# Side-chain replacements in a nanobody against a Paenibacillus VOC domain protein

The surface that this nanobody covers spans several strands and neighbouring loops of its target, a VOC domain-containing protein from Paenibacillus. Mostly nonpolar side chains line the strands, and several charged ones sit in the loops.

Target sequence: MTGAKHGEIARRSGELKEPRLVIRVDDVEGMIERIMQSGGKIIKQRTEIAEIGMVYASFEDTEGNIVNIVGDM

Starting nanobody: QVQLVESGGGLVQAGGSLRLSCAASGRTFSLGTMGWFRQAPGKERESVAAIYLSDGDTHYADSVKGRFTISRDNSKNTVYLQMNSLKPEDTAVYYCAAAPMEVTTFEELYAYWGQGTQVTVSS

Predicted starting complex, target first:
């Protein structure tokens, strides 16, 4: 059973501005599918980061912004 | 796996300069980030500067803009933090860190960390 969960905008560190959006989601695979169906362009396929127990992907939205999707493994 | 080794820390008078180095070995990231964080006594660790390894784009905390410069050398696995016009409030342990994605401030996404190098700026 898979279900979409809302994404979450990670909080930006105080003085340093984050140049690319990072969205934390419960289901990275499902979010990737929705992005592709909505016309987003996948830049980085699902990649596991075993050292910190996370998975991520990157896409370019329809306005050209780079967005990172991250979740727990 | 990636190993990060910092060097270049030390004691310097206010107004002085230091250059920190971070040598990375092991796997590298074609779209990754290397960055510097610092933790001053009694404070939370904070992002200082980051460089994207794909295109060399750089980002800085407001408190260090115009004074610090992050760069990488042509051998591709070493980054530097040139710290000019140092102030006592720059005193901290400085950490090199690497992330597999293009990120600047989200410390939890940096998977690899060095042991840190002390920078002390005397008045």
């Amino acid at each position: 059973m898979t279900g979409a969960k809302h994404g979450e905008i990670a909080r930006r560190s105080g003085e340093l501005k984050e140049p690319r959006l990072v969205i934390r989601v419960d289901d990275v695979e499902g979010m990737i599918e929705r992005i592709m169906q909505s016309g987003g362009k996948i830049i980085k396929q699902r990649t596991e980061i075993a050292e910190i127990g996370m998975v991520y992907a990157s896409f370019e939205d329809t306005e050209g912004n780079i967005v990172n999707i991250v979740g727990d493994m | 796996q990636v190993q990060l080794v910092e060097s270049g820390g030390g004691l310097v008078q206010a107004g002085g300069s230091l250059r920190l180095s971070c040598a990375a070995s092991g796997r590298t990231f074609s779209l990754g980030t290397m960055g510097w964080f610092r933790q001053a006594p009694g404070k939370e660790r904070e992002s200082v500067a980051a460089i994207y390894l794909s295109d060399g784009d750089t980002h800085y905390a407001d408190s260090v803009k115009g004074r610090f410069t992050i760069s990488r050398d042509n051998s591709k696995n070493t980054v530097y933090l040139q710290m000019n016009s140092l102030k006592p409030e720059d005193t901290a342990v400085y950490y090199c860190a690497a992330a597999p994605m293009e990120v600047t401030t989200f410390e939890e996404l940096y998977a690899y960390w060095g042991q840190g190098t002390q920078v002390t700026v005397s008045s």

All structures and outcomes here are computed, and none has been tested in the laboratory. Each variant is made from, and compared with, the working design, meaning the best one so far. Replacements are always in the nanobody, whose residues are numbered sequentially along the chain rather than by an antibody scheme. CDR2 and CDR3 are two of its binding loops.

## Tryptophan in place of Tyr52, asparagine in place of Thr105

The starting nanobody has no reliable placement on the target, so its contacts are unknown. What do a larger ring in CDR2 and an amide in CDR3 do?

The predicted stability of the complex is essentially unchanged. This variant cannot be placed reliably either, and the starting sequence remains the working design.

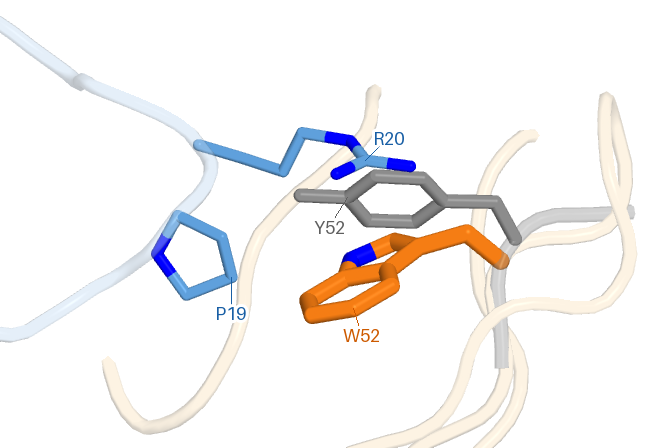
Tryptophan in place of Tyr52 near the target's Pro19 and Arg20, with the old side chain gray, the new one orange and target residues blue. Throughout, dashed lines are the polar contacts of just the one model drawn; the discussion ignores those that don't recur across predictions.

## Phenylalanine in place of Tyr52, proline in place of Thr104

Neither old residue has known contacts. What comes of removing a hydroxyl from CDR2 and stiffening the backbone of CDR3?

Predicted stability stays about level. The placement is still uncertain, and neither replacement is kept.

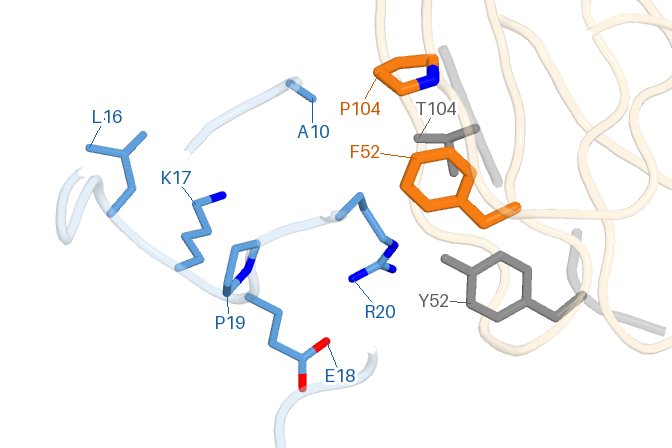
Phenylalanine in place of Tyr52 and proline in place of Thr104, with the target's Ala10 and Leu16 through Arg20.

## Phenylalanine in place of His59, tryptophan in place of Thr104

His59 in CDR2 and Thr104 in CDR3 are polar, and also without known partners. How does the nanobody fare with hydrophobic rings at both positions?

The pair is predicted to stabilize the complex, and both replacements enter the working design. A definite pose emerges, with Phe59 against the target's Lys17, Glu18 and Pro19, and Trp104 against its Glu8 and Pro19. Aromatic faces pack well on proline, which may anchor this loop, although the credit cannot be divided here.

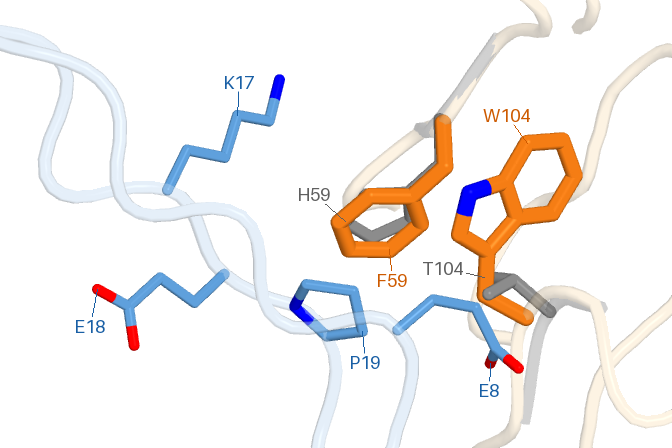
Phenylalanine in place of His59 and tryptophan in place of Thr104, with the target's Glu8, Lys17, Glu18 and Pro19.

## Aspartate in place of Glu102, arginine in place of Tyr112

In CDR3, Glu102 packs and forms a salt bridge with the target's Arg20, while its backbone hydrogen-bonds to the target's Asn68. Tyr112 rests on the target's Glu51. What do a shorter acid and a positive charge bring?

They are predicted to destabilize the complex and are dropped. Asp102 keeps the same contacts, but Arg112 only grazes Glu51, and the nanobody's Pro100 leaves the target's Tyr56. The lost packing may be the cost, with no new salt bridge to offset it.

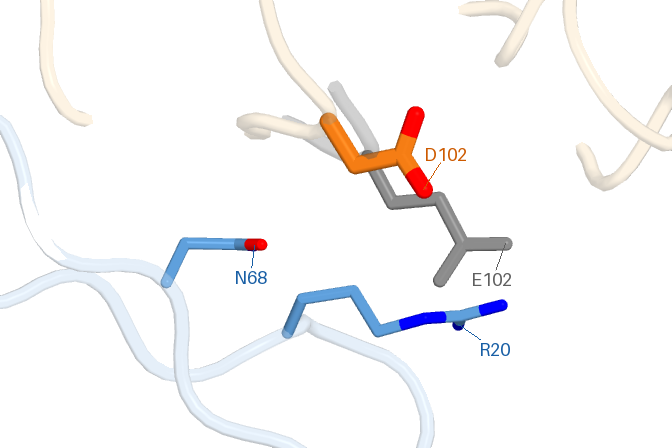
Aspartate in place of Glu102, with the target's Arg20 and Asn68.

## Leucine in place of Glu102, proline in place of Leu109

Glu102 pairs with the target's Arg20, and Leu109 in CDR3 lies against the target's Met54 and Val70. What follows when they become leucine and proline?

The variant is predicted to destabilize the complex greatly and is discarded. No dependable pose remains. Leucine cannot form the salt bridge, and proline may distort the loop, so either could be responsible.

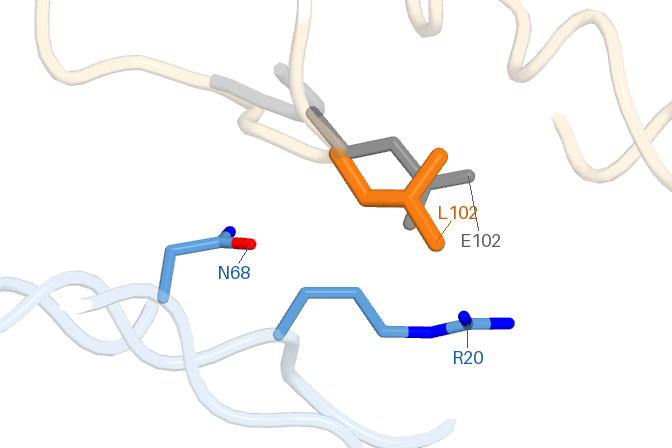
Leucine in place of Glu102, with the target's Arg20 and Asn68.

## Phenylalanine in place of Glu102, threonine in place of Ala111

Ala111 in CDR3 touches the target's Ile52. How does a threonine there fare alongside a ring at 102, where glutamate meets the target's Arg20?

This combination is predicted to destabilize the complex severely and is not kept. Again the placement becomes uncertain. Both variants that remove the acid lose the pose, whereas aspartate preserves it. That suggests the charge matters, though each variant carries a second replacement.

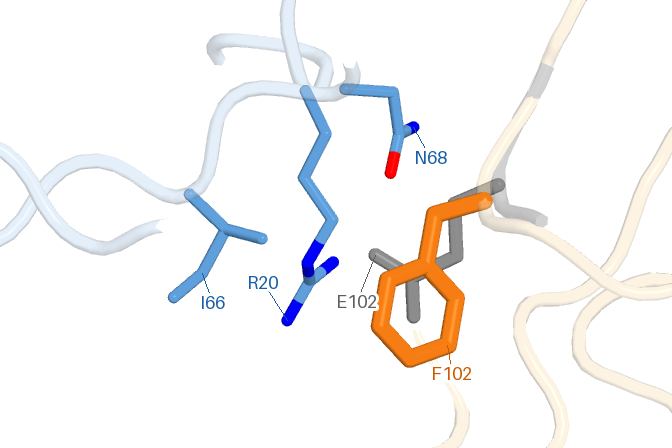
Phenylalanine in place of Glu102, with the target's Arg20, Ile66 and Asn68.

## Tryptophan in place of Tyr52

In the working design, Tyr52 lies along the target's Arg20 and hydrogen-bonds to its backbone. What does the larger ring do on its own?

It is predicted to destabilize the complex, so tyrosine stays. Trp52 touches the target's Pro19 and Arg20 without that hydrogen bond, and the pose shifts. The nanobody's Trp104 and Thr105 gain hydrogen bonds to the target's Glu18, but its Asp55 loses a salt bridge to Arg20. Tyrosine's size and hydroxyl probably suit this spot better.

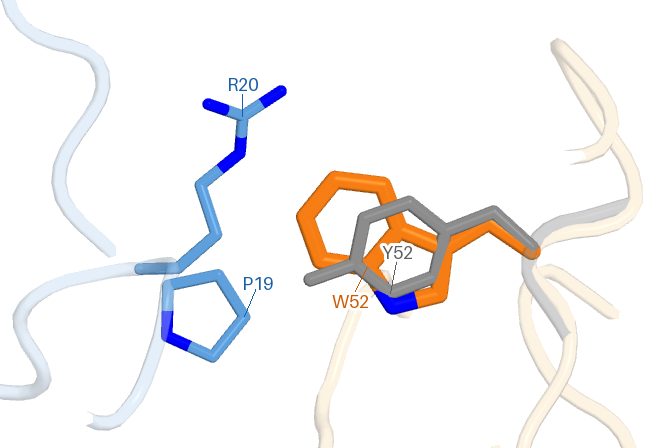
Tryptophan in place of Tyr52, with the target's Pro19 and Arg20.

## Glutamine in place of Asp57, lysine in place of Phe106

Asp57 in CDR2 contacts the target's Lys17, and Phe106 in CDR3 contacts its His6, Gly7, Glu8 and Val22. What happens with a neutral amide and a flexible, positive side chain?

Together they are predicted to destabilize the complex, and both are dropped. Gln57 just brushes the target's Arg20, while Lys106 meets its Glu18 and Val22. The nanobody shifts, breaking the Tyr52 hydrogen bond and the Asp55 salt bridge to Arg20. New backbone hydrogen bonds to Glu18 apparently do not compensate.

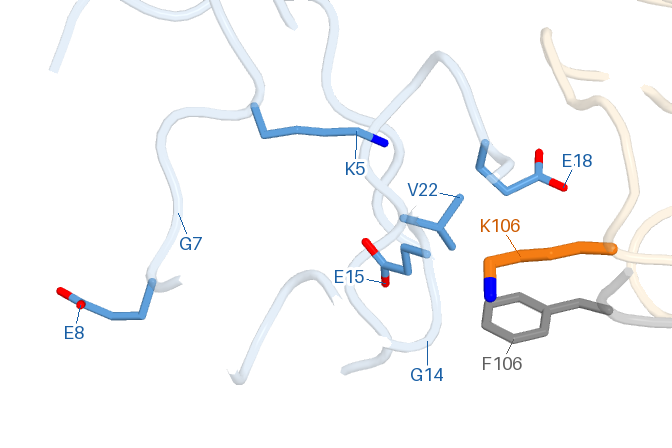
Lysine in place of Phe106, with nearby target residues including Glu8, Glu18 and Val22.

## Leucine in place of Met101, tyrosine in place of Glu108

In CDR3, Met101 sits against the target's Tyr56 and Asn68, while Glu108 scarcely reaches its Arg24 and Ile52. How do a branched chain and an aromatic ring compare?

They are predicted to stabilize the complex greatly, and both join the working design. Leu101 keeps the same partners, and Tyr108 packs against the target's Arg24 and Met54, although the nanobody's Leu109 leaves Met54 and its Ala111 leaves Ile52. The ring plausibly covers the strands better, and leucine has less flexibility to lose than methionine. Their separate shares are unknown.

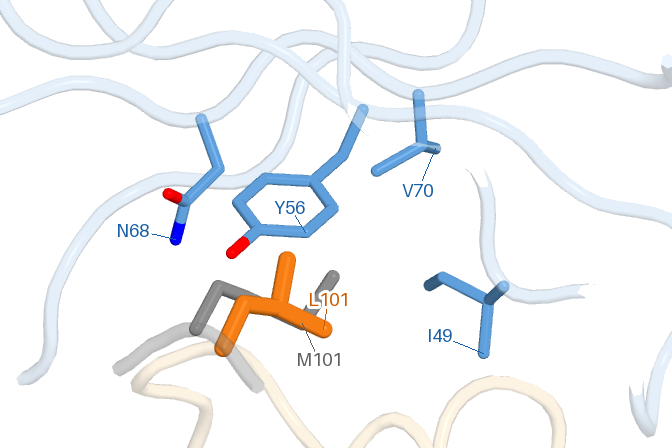
Leucine in place of Met101, with the target's Ile49, Tyr56, Asn68 and Val70.

## Histidine in place of Phe59

Phe59 spans the target's Lys17, Glu18 and Pro19. What is the effect of restoring the original histidine?

The reversal is predicted to destabilize the complex, and phenylalanine stays. His59 reaches only Pro19. This single replacement shows that position 59 contributes in its own right, probably because the larger, less polar ring covers more of the loop.

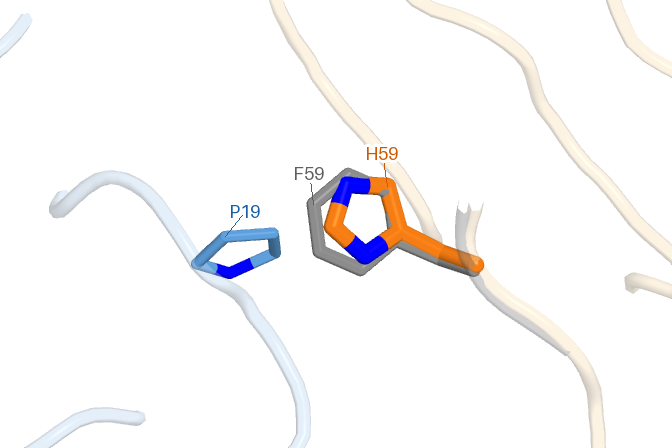
Histidine in place of Phe59, with the target's Pro19.

## Glutamate in place of Asp55

Asp55 in CDR2 forms a salt bridge with the target's Arg20. What does lengthening the acid by one carbon do?

Glutamate is predicted to stabilize the complex and is carried into the working design. Yet Glu55 has no lasting contact with the target, and the nanobody's Glu102 stops packing against Arg20 while keeping its salt bridge. The contacts do not explain this gain.

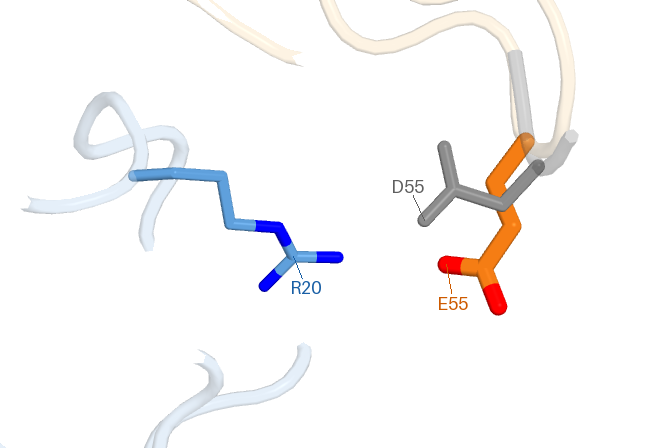
Glutamate in place of Asp55, with the target's Arg20.

## Methionine in place of Tyr52, phenylalanine in place of Tyr112

Each tyrosine both packs and hydrogen-bonds, Tyr52 with the target's Arg20 and Tyr112 with its Glu51. How does the complex respond to nonpolar side chains at both sites?

The variant is predicted to destabilize the complex sharply and is set aside. Met52 touches only the target's Pro19, and Phe112 rests on Glu51 without a hydrogen bond. The nanobody's Phe59 loses Glu18 and Pro19, and its Glu102 loses the bond to Asn68. Despite new contacts with Glu18, the missing tyrosine bonds may leave the loops less well positioned.

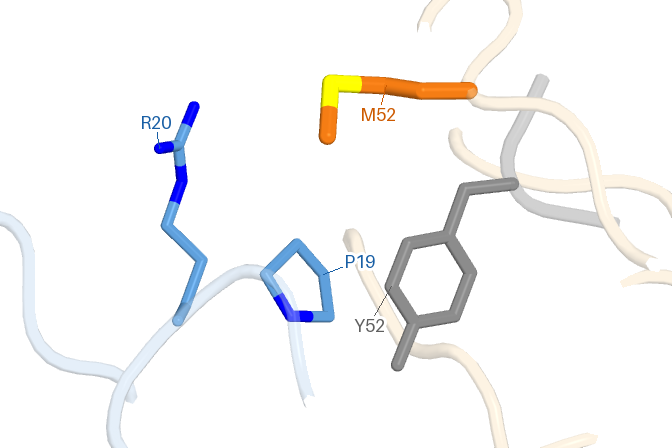
Methionine in place of Tyr52, with the target's Pro19 and Arg20.

## Leucine in place of Tyr108, isoleucine in place of Tyr112

Tyr108 covers the target's Arg24 and Met54, and Tyr112 engages its Glu51. What results from exchanging both rings for branched chains?

These replacements are predicted to destabilize the complex greatly, so both tyrosines stay. Leu108 retains only Met54, Ile112 has no persistent partner, and the nanobody's Leu109 comes off the target's Val22. The smaller side chains probably lack the necessary reach.

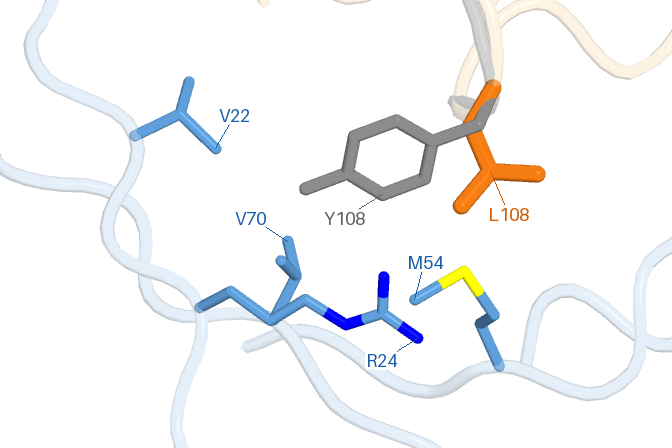
Leucine in place of Tyr108, with the target's Val22, Arg24, Met54 and Val70.

## Histidine in place of Phe59, asparagine in place of Leu101

Phe59 lies on the target's loop from Lys17 to Pro19, and Leu101 on its Tyr56 and Asn68. What if both become more polar?

The change is predicted to destabilize the complex severely and is not kept. The nanobody no longer has a trustworthy pose. Histidine alone costs less, which suggests that asparagine adds to the damage by removing nonpolar packing against Tyr56.

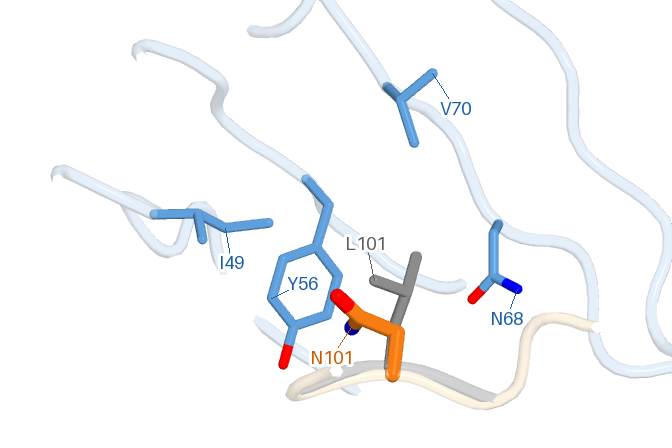
Asparagine in place of Leu101, with the target's Ile49, Tyr56, Asn68 and Val70.

## Lysine in place of Pro100, histidine in place of Tyr108

Pro100 in CDR3 nestles against the target's Ile49 and Tyr56, while Tyr108 meets its Arg24 and Met54. How do a long positive chain and a smaller ring fare?

The two are predicted to destabilize the complex and are dropped. Lys100 keeps Ile49, forms a salt bridge with the target's Glu51, and hydrogen-bonds with its Glu48 and Tyr56. His108, however, only skims the target's Ile52. Losing tyrosine's packing or proline's rigidity may outweigh the added polar contacts.

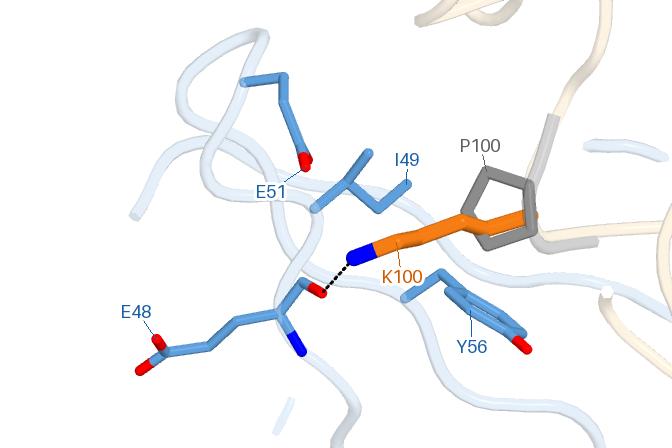
Lysine in place of Pro100, with the target's Glu48, Ile49, Glu51 and Tyr56.

## Methionine in place of Tyr52, leucine in place of Asp57

Tyr52 hydrogen-bonds to the backbone of the target's Arg20, and Asp57 now only brushes its Lys17. What do two nonpolar chains in CDR2 do?

They are predicted to destabilize the complex, and neither is retained. Met52 again touches only the target's Pro19, and Leu57 finds no regular partner. The nanobody's Trp104 moves from Pro19 to Glu18, and its Glu102 loses the bond to Asn68. These changes resemble those in the earlier methionine variant, pointing to position 52 as a likely cause.

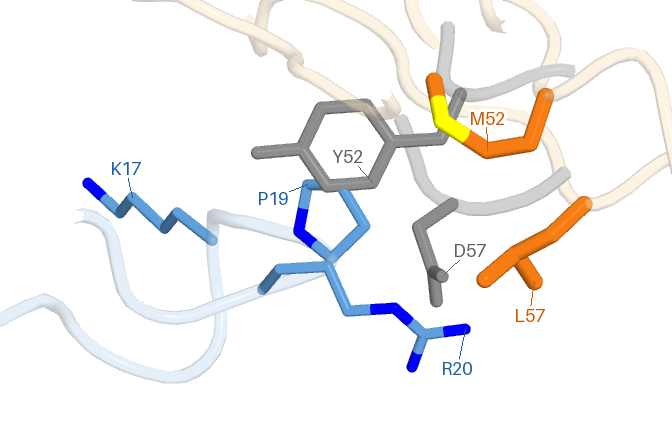
Methionine in place of Tyr52 and leucine in place of Asp57, with the target's Lys17, Pro19 and Arg20.

## Histidine in place of Phe59, aspartate in place of Phe106

Phe59 covers the target's Lys17 through Pro19, and Phe106 now packs only against its Val22. What follows from a polar ring at one site and an acid at the other?

This pair is predicted to destabilize the complex greatly and is discarded. No reliable placement survives. The loss exceeds that from histidine alone, plausibly because a charged group is a poor neighbour for valine.

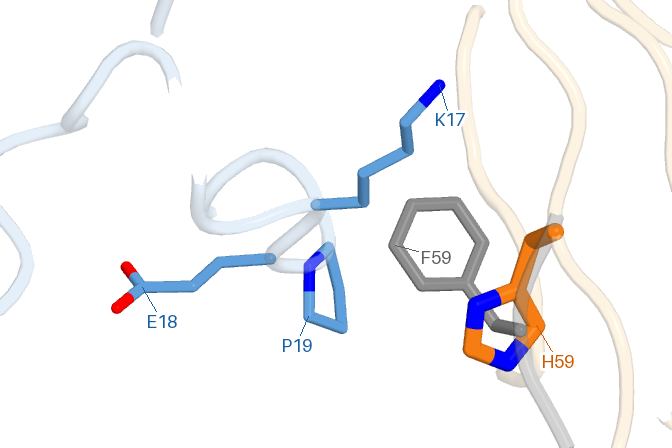
Histidine in place of Phe59, with the target's Lys17, Glu18 and Pro19.

## Phenylalanine in place of Tyr108

Tyr108 packs against the target's Arg24 and Met54. What changes when only its hydroxyl is removed?

Phenylalanine is predicted to destabilize the complex, so tyrosine remains. Phe108 keeps both partners, and the nanobody's Glu55 and Asp57 even gain a salt bridge and packing, respectively, with the target's Lys17. The hydroxyl seems to help, but the contacts do not reveal how.

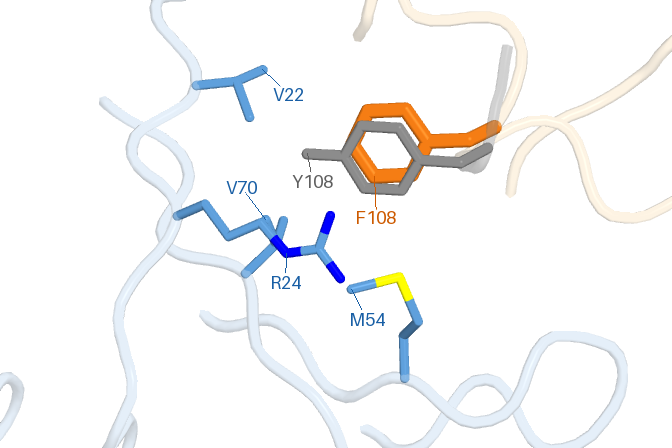
Phenylalanine in place of Tyr108, with the target's Val22, Arg24, Met54 and Val70.

## Tryptophan in place of Tyr52, tryptophan in place of Phe106

Tyr52 packs and hydrogen-bonds with the target's Arg20, and Phe106 rests on its Val22. What comes of enlarging both rings?

The variant is predicted to destabilize the complex sharply and is not kept. Each tryptophan retains its packing partner, but the hydrogen bond at 52 disappears, and the nanobody's Phe59 loses the target's Glu18 and Pro19. The extra bulk may disturb the fit around that loop.

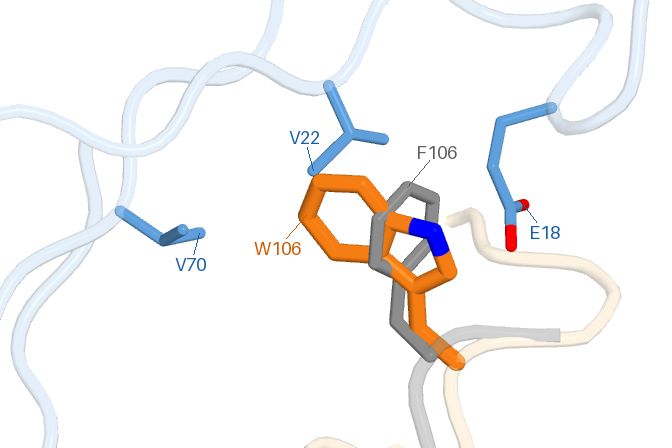
Tryptophan in place of Phe106, with the target's Glu18, Val22 and Val70.

## The best design and what the target favors

The best design carries glutamate in place of Asp55, phenylalanine in place of His59, leucine in place of Met101, tryptophan in place of Thr104 and tyrosine in place of Glu108. Together these are predicted to stabilize the complex greatly relative to the start, with moderate confidence in the modelled interface.

Final nanobody: QVQLVESGGGLVQAGGSLRLSCAASGRTFSLGTMGWFRQAPGKERESVAAIYLSEGDTFYADSVKGRFTISRDNSKNTVYLQMNSLKPEDTAVYYCAAAPLEVWTFEYLYAYWGQGTQVTVSS

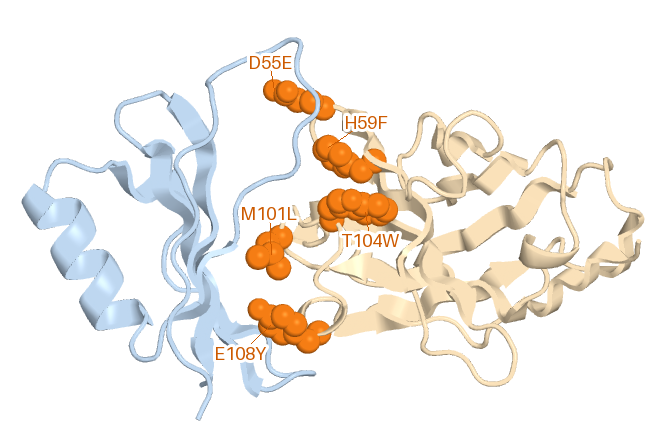
The whole final complex, with the target pale blue, the nanobody pale orange and the side chains that differ from the start as orange spheres.

Along the target's loop from Lys17 to Arg20, the predictions favor aromatic packing with well-placed polar groups. The nanobody's Phe59 and Trp104 meet Pro19, Tyr52 hydrogen-bonds to the Arg20 backbone, and an acid at 102 pairs with the Arg20 side chain. Glutamate is preferred to aspartate at 55, for unclear reasons.

Over the target's strands, they favor nonpolar cover: Pro100 and Leu101 at Tyr56, Phe106 and Leu109 at Val22, and Tyr108 across Arg24 and Met54. At the edge, the nanobody's Tyr112 gives the target's Glu51 both packing and a hydrogen bond.

The predictions argue against replacing the tyrosines at 52 and 108 or returning to histidine at 59. Less certainly, since the evidence comes from paired replacements, they disfavor removing the acid at 102, replacing Tyr112, or putting polar side chains at 101 and 106. Added hydrogen bonds or salt bridges alone are no guarantee of a predicted gain.